Student: The site centres on a phenylalanine in a helix of the target, a CdiI immunity protein domain-containing protein from Streptomycetaceae. The binder is a 90-residue minibinder.

Target: MWPNAVANALSCFERAFNQPGRYLDASEFEAPGVGDARDDLEWAMRHLPPGAQQDLGRLITRIDEEFERRTLPDPNNIELAVFGWWWTRMRER

Starting design: SARRAVRRKLMRLVRAAYRGDLDEARELAADPDDYMPPDLSDDDIDDVLETLSDAIDVFLEMAGDGDPSALEAAAILASLHDAIRRRANR

Computed backbone of the complex, before any changes:
Amino acid sequence: MWPNAVANALSCFERAFNQPGRYLDASEFEAPGVGDARDDLEWAMRHLPPGAQQDLGRLITRIDEEFERRTLPDPNNIELAVFGWWWTRMRER
Amino acid sequence: SARRAVRRKLMRLVRAAYRGDLDEARELAADPDDYMPPDLSDDDIDDVLETLSDAIDVFLEMAGDGDPSALEAAAILASLHDAIRRRANR
């Protein structure tokens, strides 16, 4: 459960970030997409032992920095922040 | 896994309801068993119910602010929440 879910989520972000252009392609926001992948990482952080949390947290910090850089805030989704800030950036073309 | 598949469907439902796509929301909410596959843990079921409760609260607040579809969105999610809760003996 843990290793596969984390590996799949990290691969999702790796594929998304390797695409050219300033902003992520709209297809990366389709289900299952980067939002679902970030949900999986958040769930993993809540359920891992503290040592593993520290290692994964460093990876997530880098992912979140790149995700924010490669996306725009979407004011039409502001109330979705209760489910994770990344859902407010699922801006489509 | 079952947890990931359920979470993905739940977020589709919440987003459809949030957009006011209520026909899509009703379709996604039509079968409570989609959110209760047999290998889903009790903690994961509790997470589903919490997500629905949070979404219902958001939609009720939006309805109080004058959004015309938000009350119906809340009702769709509340019906699903109640069906899952009853089946899970919560």
């Amino acid at each position: 459960m843990w290793p596969n879910a984390v590996a799949n989520a990290l691969s999702c972000f790796e594929r998304a970030f390797n695409q050219p252009g300033r902003y992520l392609d709209a297809s990366e926001f389709e289900a299952p997409g980067v939002g679902d992948a970030r949900d999986d990482l958040e769930w993993a952080m809540r359920h891992l032992p503290p040592g593993a949390q520290q290692d994964l947290g460093r990876l997530i910090t880098r992912i979140d920095e790149e995700f924010e850089r490669r996306t725009l805030p979407d004011p039409n989704n502001i109330e979705l922040a209760v489910f994770g800030w990344w859902w407010t950036r699922m801006r489509e073309r | 896994s079952a947890r990931r598949a359920v979470r993905r469907k739940l977020m589709r439902l919440v987003r459809a309801a949030y957009r006011g796509d209520l026909d899509e929301a009703r379709e996604l909410a039509a079968d409570p068993d989609d959110y209760m596959p047999p290998d889903l843990s009790d903690d994961d079921i509790d997470d589903v119910l919490e997500t629905l409760s949070d979404a219902i609260d958001v939609f009720l607040e939006m309805a109080g602010d004058g959004d015309p579809s938000a009350l119906e969105a809340a009702a769709i999610l509340a019906s699903l929440h109640d069906a899952i809760r009853r089946r899970a003996n919560r």

How do they meet?

Tutor: All structures and binding effects here are model predictions, not experimental findings. That phenylalanine, Phe83, lies against binder Met11 and Val14 in helix 1 and Thr51, Asp54 and Ala55 in helix 3. Binder arginines pair with target Asp39 and Asp40. We compare each candidate with the parent, the best design so far.

Student: How does Asp54→Glu/Val58→Tyr/Ser79→Asp compare with the parent?

Tutor: It falls far short in predicted affinity. In the parent, Asp54 touches target Phe83, Val58 touches target Glu79, and Ser79 has no steady partner. The candidate cannot be placed reliably. Larger side chains may crowd the interface, but no edit is isolated.

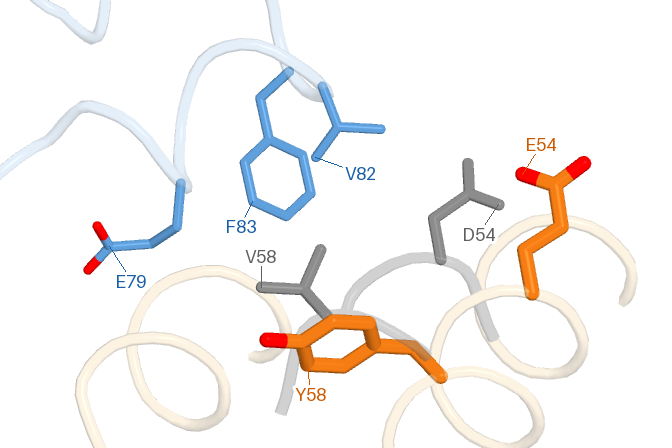
Asp54→Glu and Val58→Tyr near target Glu79, Val82 and Phe83, with old side chains gray, new ones orange and target residues blue. Here and below, any dashes link polar atoms that lie close in one sampled model; the discussion ignores those that don't recur across predictions.

Student: Would Val14→Leu mature affinity?

Tutor: No, predicted affinity erodes sharply. Val14 rests against target Phe83, and with leucine no dependable complex emerges. Both are hydrophobic, so the likely problem is shape: leucine reaches farther into what may be a snug space.

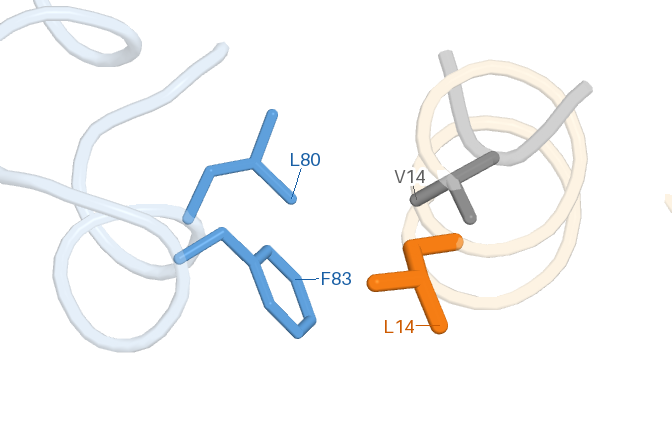
Val14→Leu beside target Leu80 and Phe83.

Student: Is binding impaired by Arg3→Tyr/Asp65→Glu?

Tutor: Not at all; predicted binding is enhanced, and this becomes the parent. Tyr3 gives up arginine's salt bridge to target Asp40 but keeps contact with target Trp43, plausibly a good partner for an aromatic ring. Position 65 has no steady contact either way, though its contribution cannot be separated.

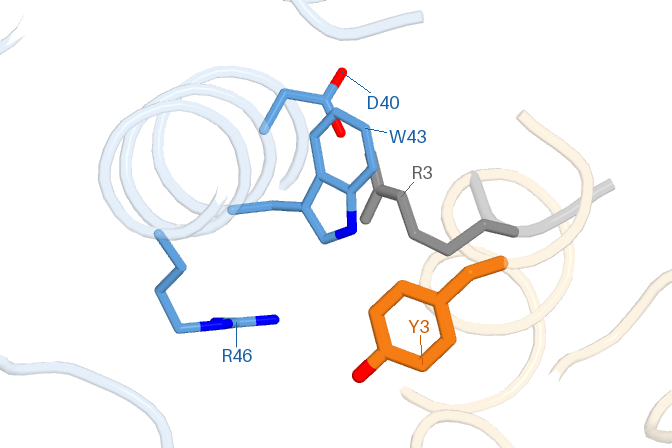
Arg3→Tyr near target Asp40, Trp43 and Arg46.

Student: Evaluate Leu49→Ile: better, worse or equivalent?

Tutor: About equivalent in predicted binding, so the parent stays. Neither side chain at this helix 3 position steadily touches the target, which fits a neutral swap.

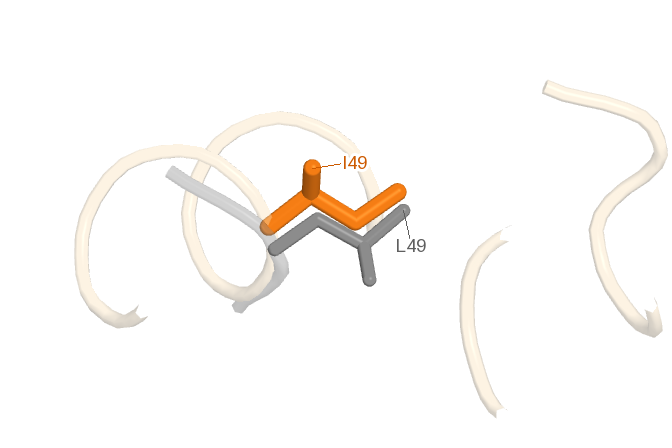
Leu49→Ile, with no target residue close enough to draw.

Student: Where does Arg19→Lys/Asp47→Asn/Asp54→Glu stand against the parent?

Tutor: Far below it in predicted affinity, with no trustworthy placement. In the parent, Arg19 has no steady partner, Asp47 grazes target Arg46, and Asp54 lies against target Val82 and Phe83. Glu54 has appeared in another poor candidate, so its length is suspect, but it never appears alone.

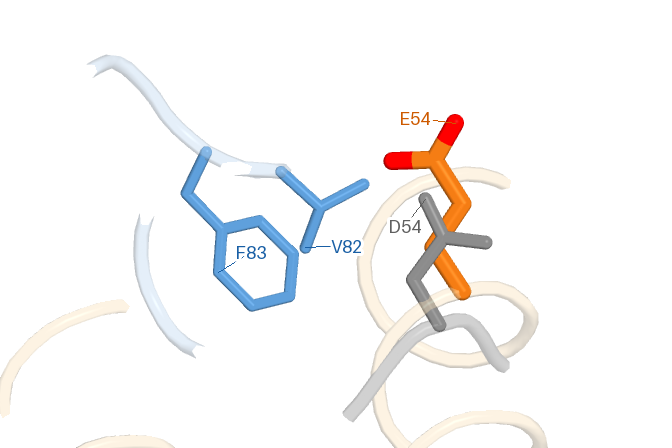
Asp54→Glu beside target Val82 and Phe83.

Student: Is Val58→Tyr/Glu61→Arg affinity-maturing?

Tutor: No, computed affinity drops steeply. Tyr58 only brushes target Glu79, where valine sits closely, and position 61 remains without a steady partner. The binder shifts: Arg15 gains salt bridges to target Asp36 and Asp39, while Tyr3 leaves target Trp43. New salt bridges need not mean a better fit.

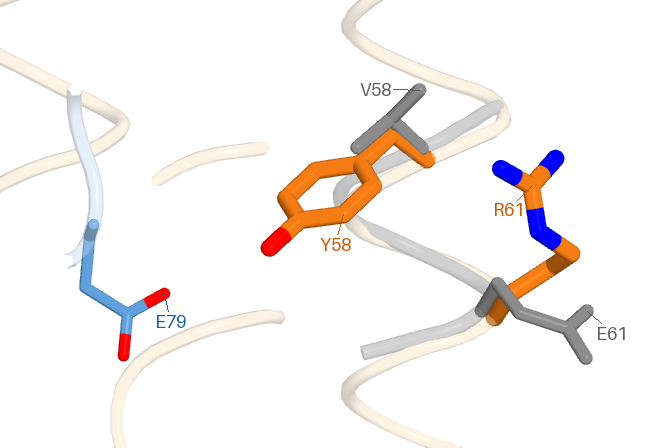
Val58→Tyr and Glu61→Arg with target Glu79, the old binder laid onto the new pose.

Student: Does Met11→Tyr/Arg15→Lys/Ala55→Ser impair binding?

Tutor: Yes, severely in the prediction, leaving the pose uncertain. The parent's Met11 touches target Phe83 and Trp87, and Ala55 touches Phe83. Arg15 meets Trp87 and hydrogen-bonds to the backbone of target Phe29. A rigid ring, a shorter cation or an added hydroxyl could each disturb this aromatic patch.

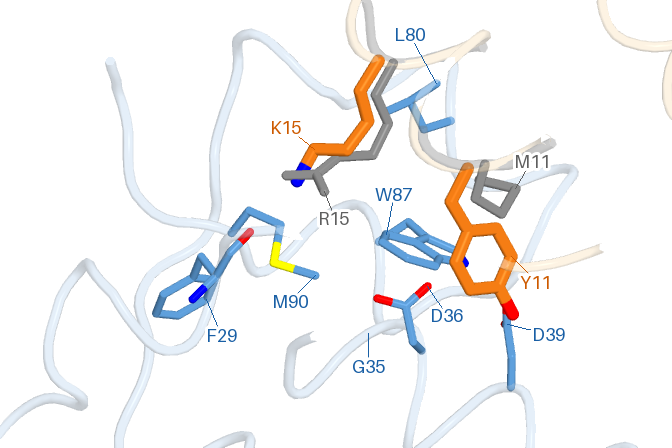
Met11→Tyr and Arg15→Lys near target Phe29, Leu80 and Trp87, laid onto the parent's pose.

Student: Is Arg15→Gln/Arg19→Glu/Ala55→Ile better, worse or equivalent?

Tutor: A worse binder, as modelled. Gln15 touches target Leu80 in place of arginine's partners, Phe29 and Trp87. Ile55 reaches target Val82 as well as Phe83, position 19 still has no steady contact, and the pose moves. Either losing arginine's reach or adding bulk at 55 could be responsible.

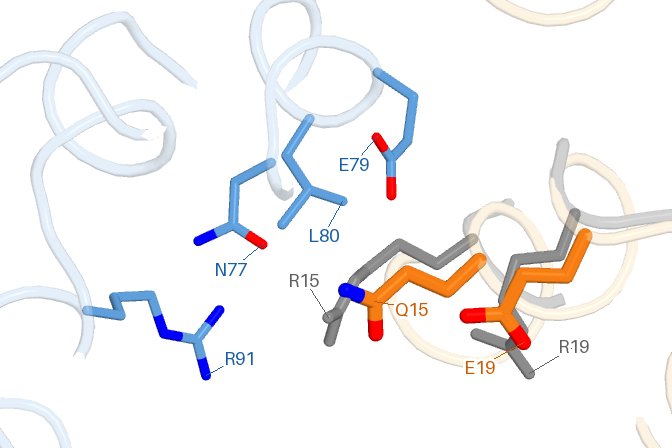
Arg15→Gln and Arg19→Glu near target Asn77, Glu79, Leu80 and Arg91, the old binder laid onto the new pose.

Student: How does Ser1→Ala/Arg7→Leu/Arg15→Phe compare?

Tutor: Its predicted affinity is much lower, and no credible pose forms. The parent's Ser1 touches target Trp43, while Arg7 pairs with target Asp39 and hydrogen-bonds to Phe83's backbone. Leucine can make neither bond, and Phe15 cannot replace arginine's hydrogen bond to target Phe29. These losses may add up.

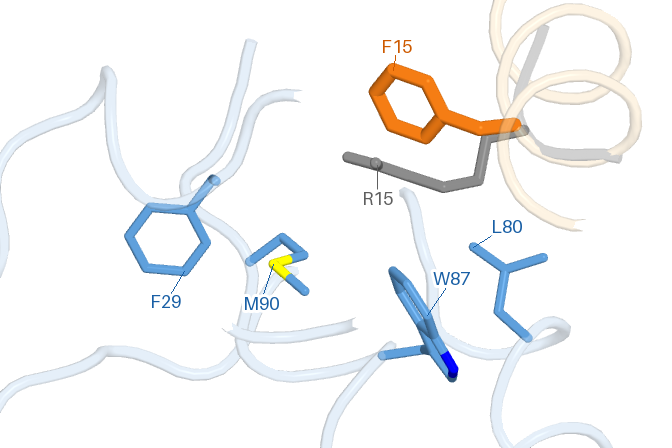
Arg15→Phe near target Phe29, Leu80, Trp87 and Met90, laid onto the parent's pose.

Student: Would Val58→Tyr alone mature affinity?

Tutor: No, it erodes predicted affinity. Valine's contact with target Glu79 disappears, and tyrosine finds no steady replacement. The binder moves, separating Tyr3 from target Trp43 and Arg7 from target Asp39. The ring seems too bulky for the original seating.

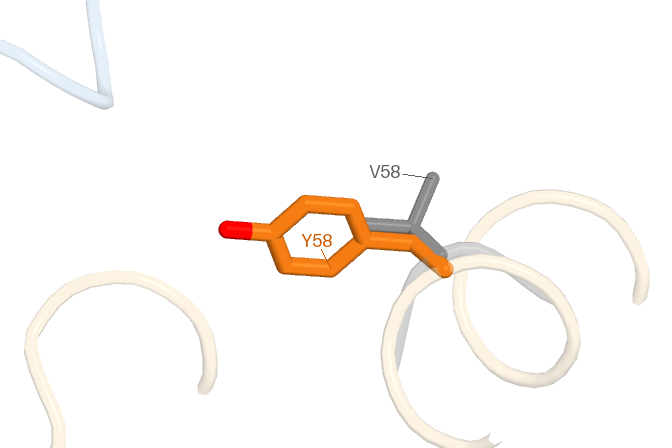
Val58→Tyr, the old binder laid onto the new pose, with no target residue close enough to draw.

Student: Is binding impaired by Arg15→Phe alone?

Tutor: Yes, predicted binding is greatly impaired, with no convincing placement. Arginine lies against target Trp87 and bonds to Phe29's backbone. Since lysine and glutamine also appear only in weaker candidates, the position may need arginine's combination of length and a flat, hydrogen-bonding tip.

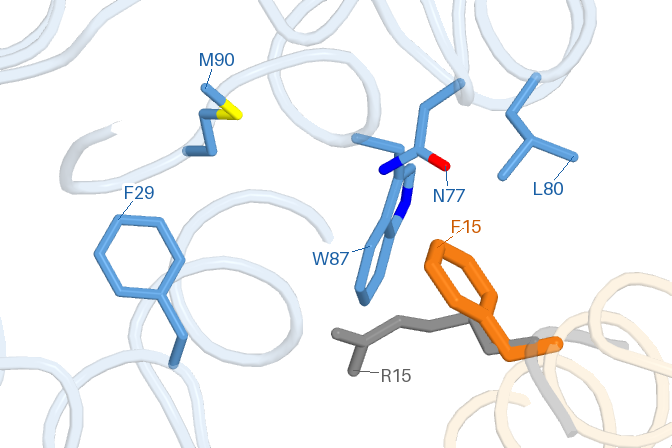
Arg15→Phe among target Phe29, Asn77, Leu80, Trp87 and Met90.

Student: Evaluate Arg7→Asn/Arg12→Lys/Tyr18→Glu.

Tutor: A far worse predicted binder, with an unresolved pose. In the parent, Arg7 bonds to target Asp39 and Phe83, Arg12 touches target Ala31, and Tyr18 hydrogen-bonds to target Asn76 and Glu79. Asn7 cannot form a salt bridge, and Glu18 might repel Glu79, but neither is isolated.

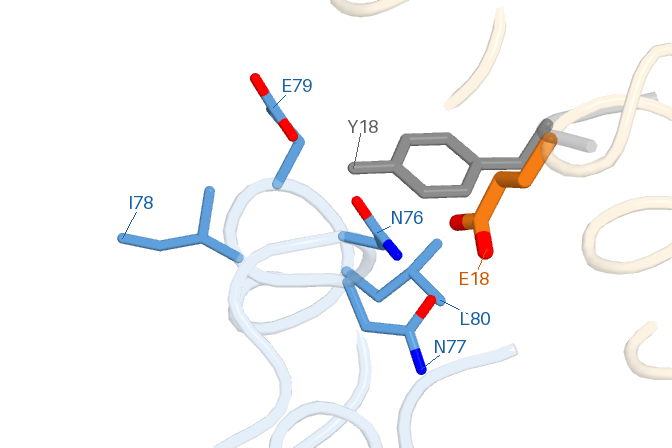
Tyr18→Glu near target Asn76, Asn77, Glu79 and Leu80, laid onto the parent's pose.

Student: How does Asp47→Glu/Val58→Tyr measure up?

Tutor: It trails the parent badly in computed affinity and cannot be positioned with confidence. The parent's Asp47 skims target Arg46, and Val58 touches target Glu79. Tyr58 is unfavorable alone, making it the likelier cause.

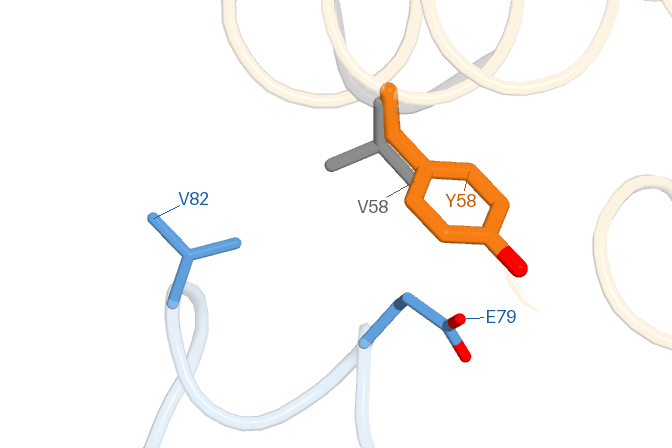
Val58→Tyr near target Glu79 and Val82, laid onto the parent's pose.

Student: Is Asp47→Glu by itself affinity-maturing?

Tutor: Yes, predicted affinity improves, making this the parent. The contacts do not explain why: aspartate's faint contact with target Arg46 gives way to no steady contact, and binder Glu65 comes near the like-charged target Glu79.

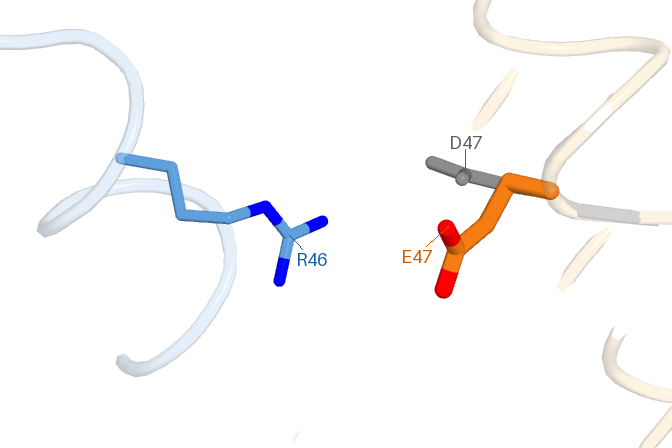
Asp47→Glu with target Arg46.

Student: Does Arg4→His impair binding?

Tutor: No, modelled binding is enhanced, and the edit carries forward. His4 keeps arginine's contacts with target Ala5, Asp40 and Trp43 and adds a hydrogen bond to Asp40, perhaps because its compact ring suits that distance. Binder Glu47 now forms a salt bridge with target Arg46, although Arg7 and Arg15 lose their hydrogen bonds to the target's backbone.

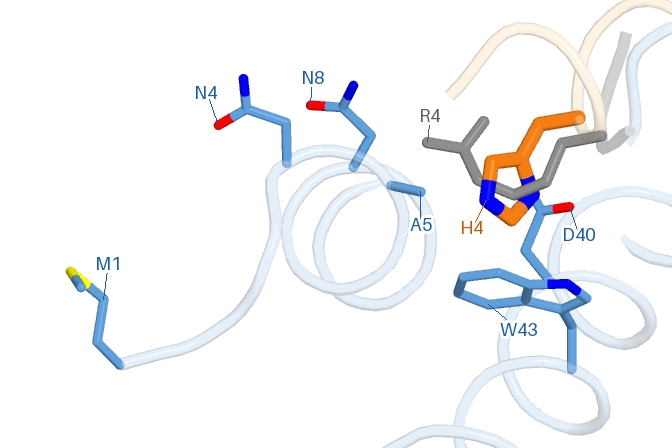
Arg4→His near target Ala5, Asp40 and Trp43.

Student: Is Tyr18→Gly/Asp44→Ala/Glu47→Asp better, worse or equivalent?

Tutor: A better predicted binder, and the new parent. Gly18 surrenders tyrosine's hydrogen bonds to target Asn76 and Glu79, only grazing the latter. Position 44 brushes target Trp43 before and after. Asp47 retains the Arg46 salt bridge and adds contact with Trp43. The binder resettles, and Arg7 regains its bond to target Phe83's backbone. Removing the ring may permit this, but the edits share the credit.

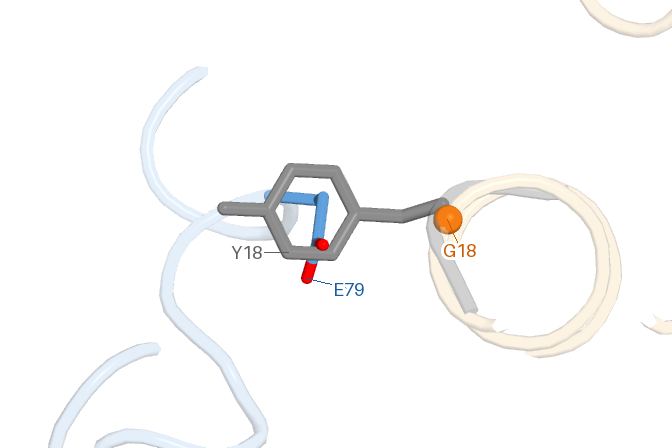
Tyr18→Gly with target Glu79, the old binder laid onto the new pose.

Student: Which design is best overall?

Tutor: That last candidate, with far better predicted binding than the start and a confidently modelled interface. It carries Arg3→Tyr/Arg4→His/Tyr18→Gly/Asp44→Ala/Asp65→Glu, with position 47 back to aspartate.

Final design: SAYHAVRRKLMRLVRAAGRGDLDEARELAADPDDYMPPDLSDDAIDDVLETLSDAIDVFLEMAGEGDPSALEAAAILASLHDAIRRRANR

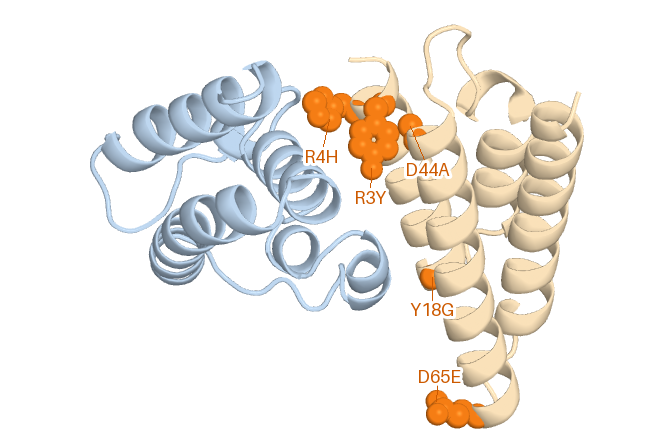
The whole final complex, target pale blue and binder pale orange, with side chains that differ from the start as orange spheres.

Student: So what does this target want from a binder?

Tutor: The predictions favor a close, largely hydrophobic fit around target Phe83, supplied by binder Leu10, Met11, Val14 and Thr51. Met11 also reaches target Leu80 and Trp87, and binder Asp54 rests against target Val82.

They favor complementary polar groups around that centre. Binder Arg7 pairs with target Asp39 and Arg8 with Asp36, His4 hydrogen-bonds to Asp40, and Arg15 to Asn77. Target Trp43 accommodates the binder's aromatic Tyr3, and target Arg46 pairs with an acid at 47. Tyrosine at 18 is dispensable, at least alongside the accompanying edits.

The clearest things to avoid are leucine at 14, phenylalanine at 15 and tyrosine at 58, each predicted to weaken binding on its own. Lengthening Asp54 or replacing Arg7 also looks risky, though that evidence comes only from combined edits.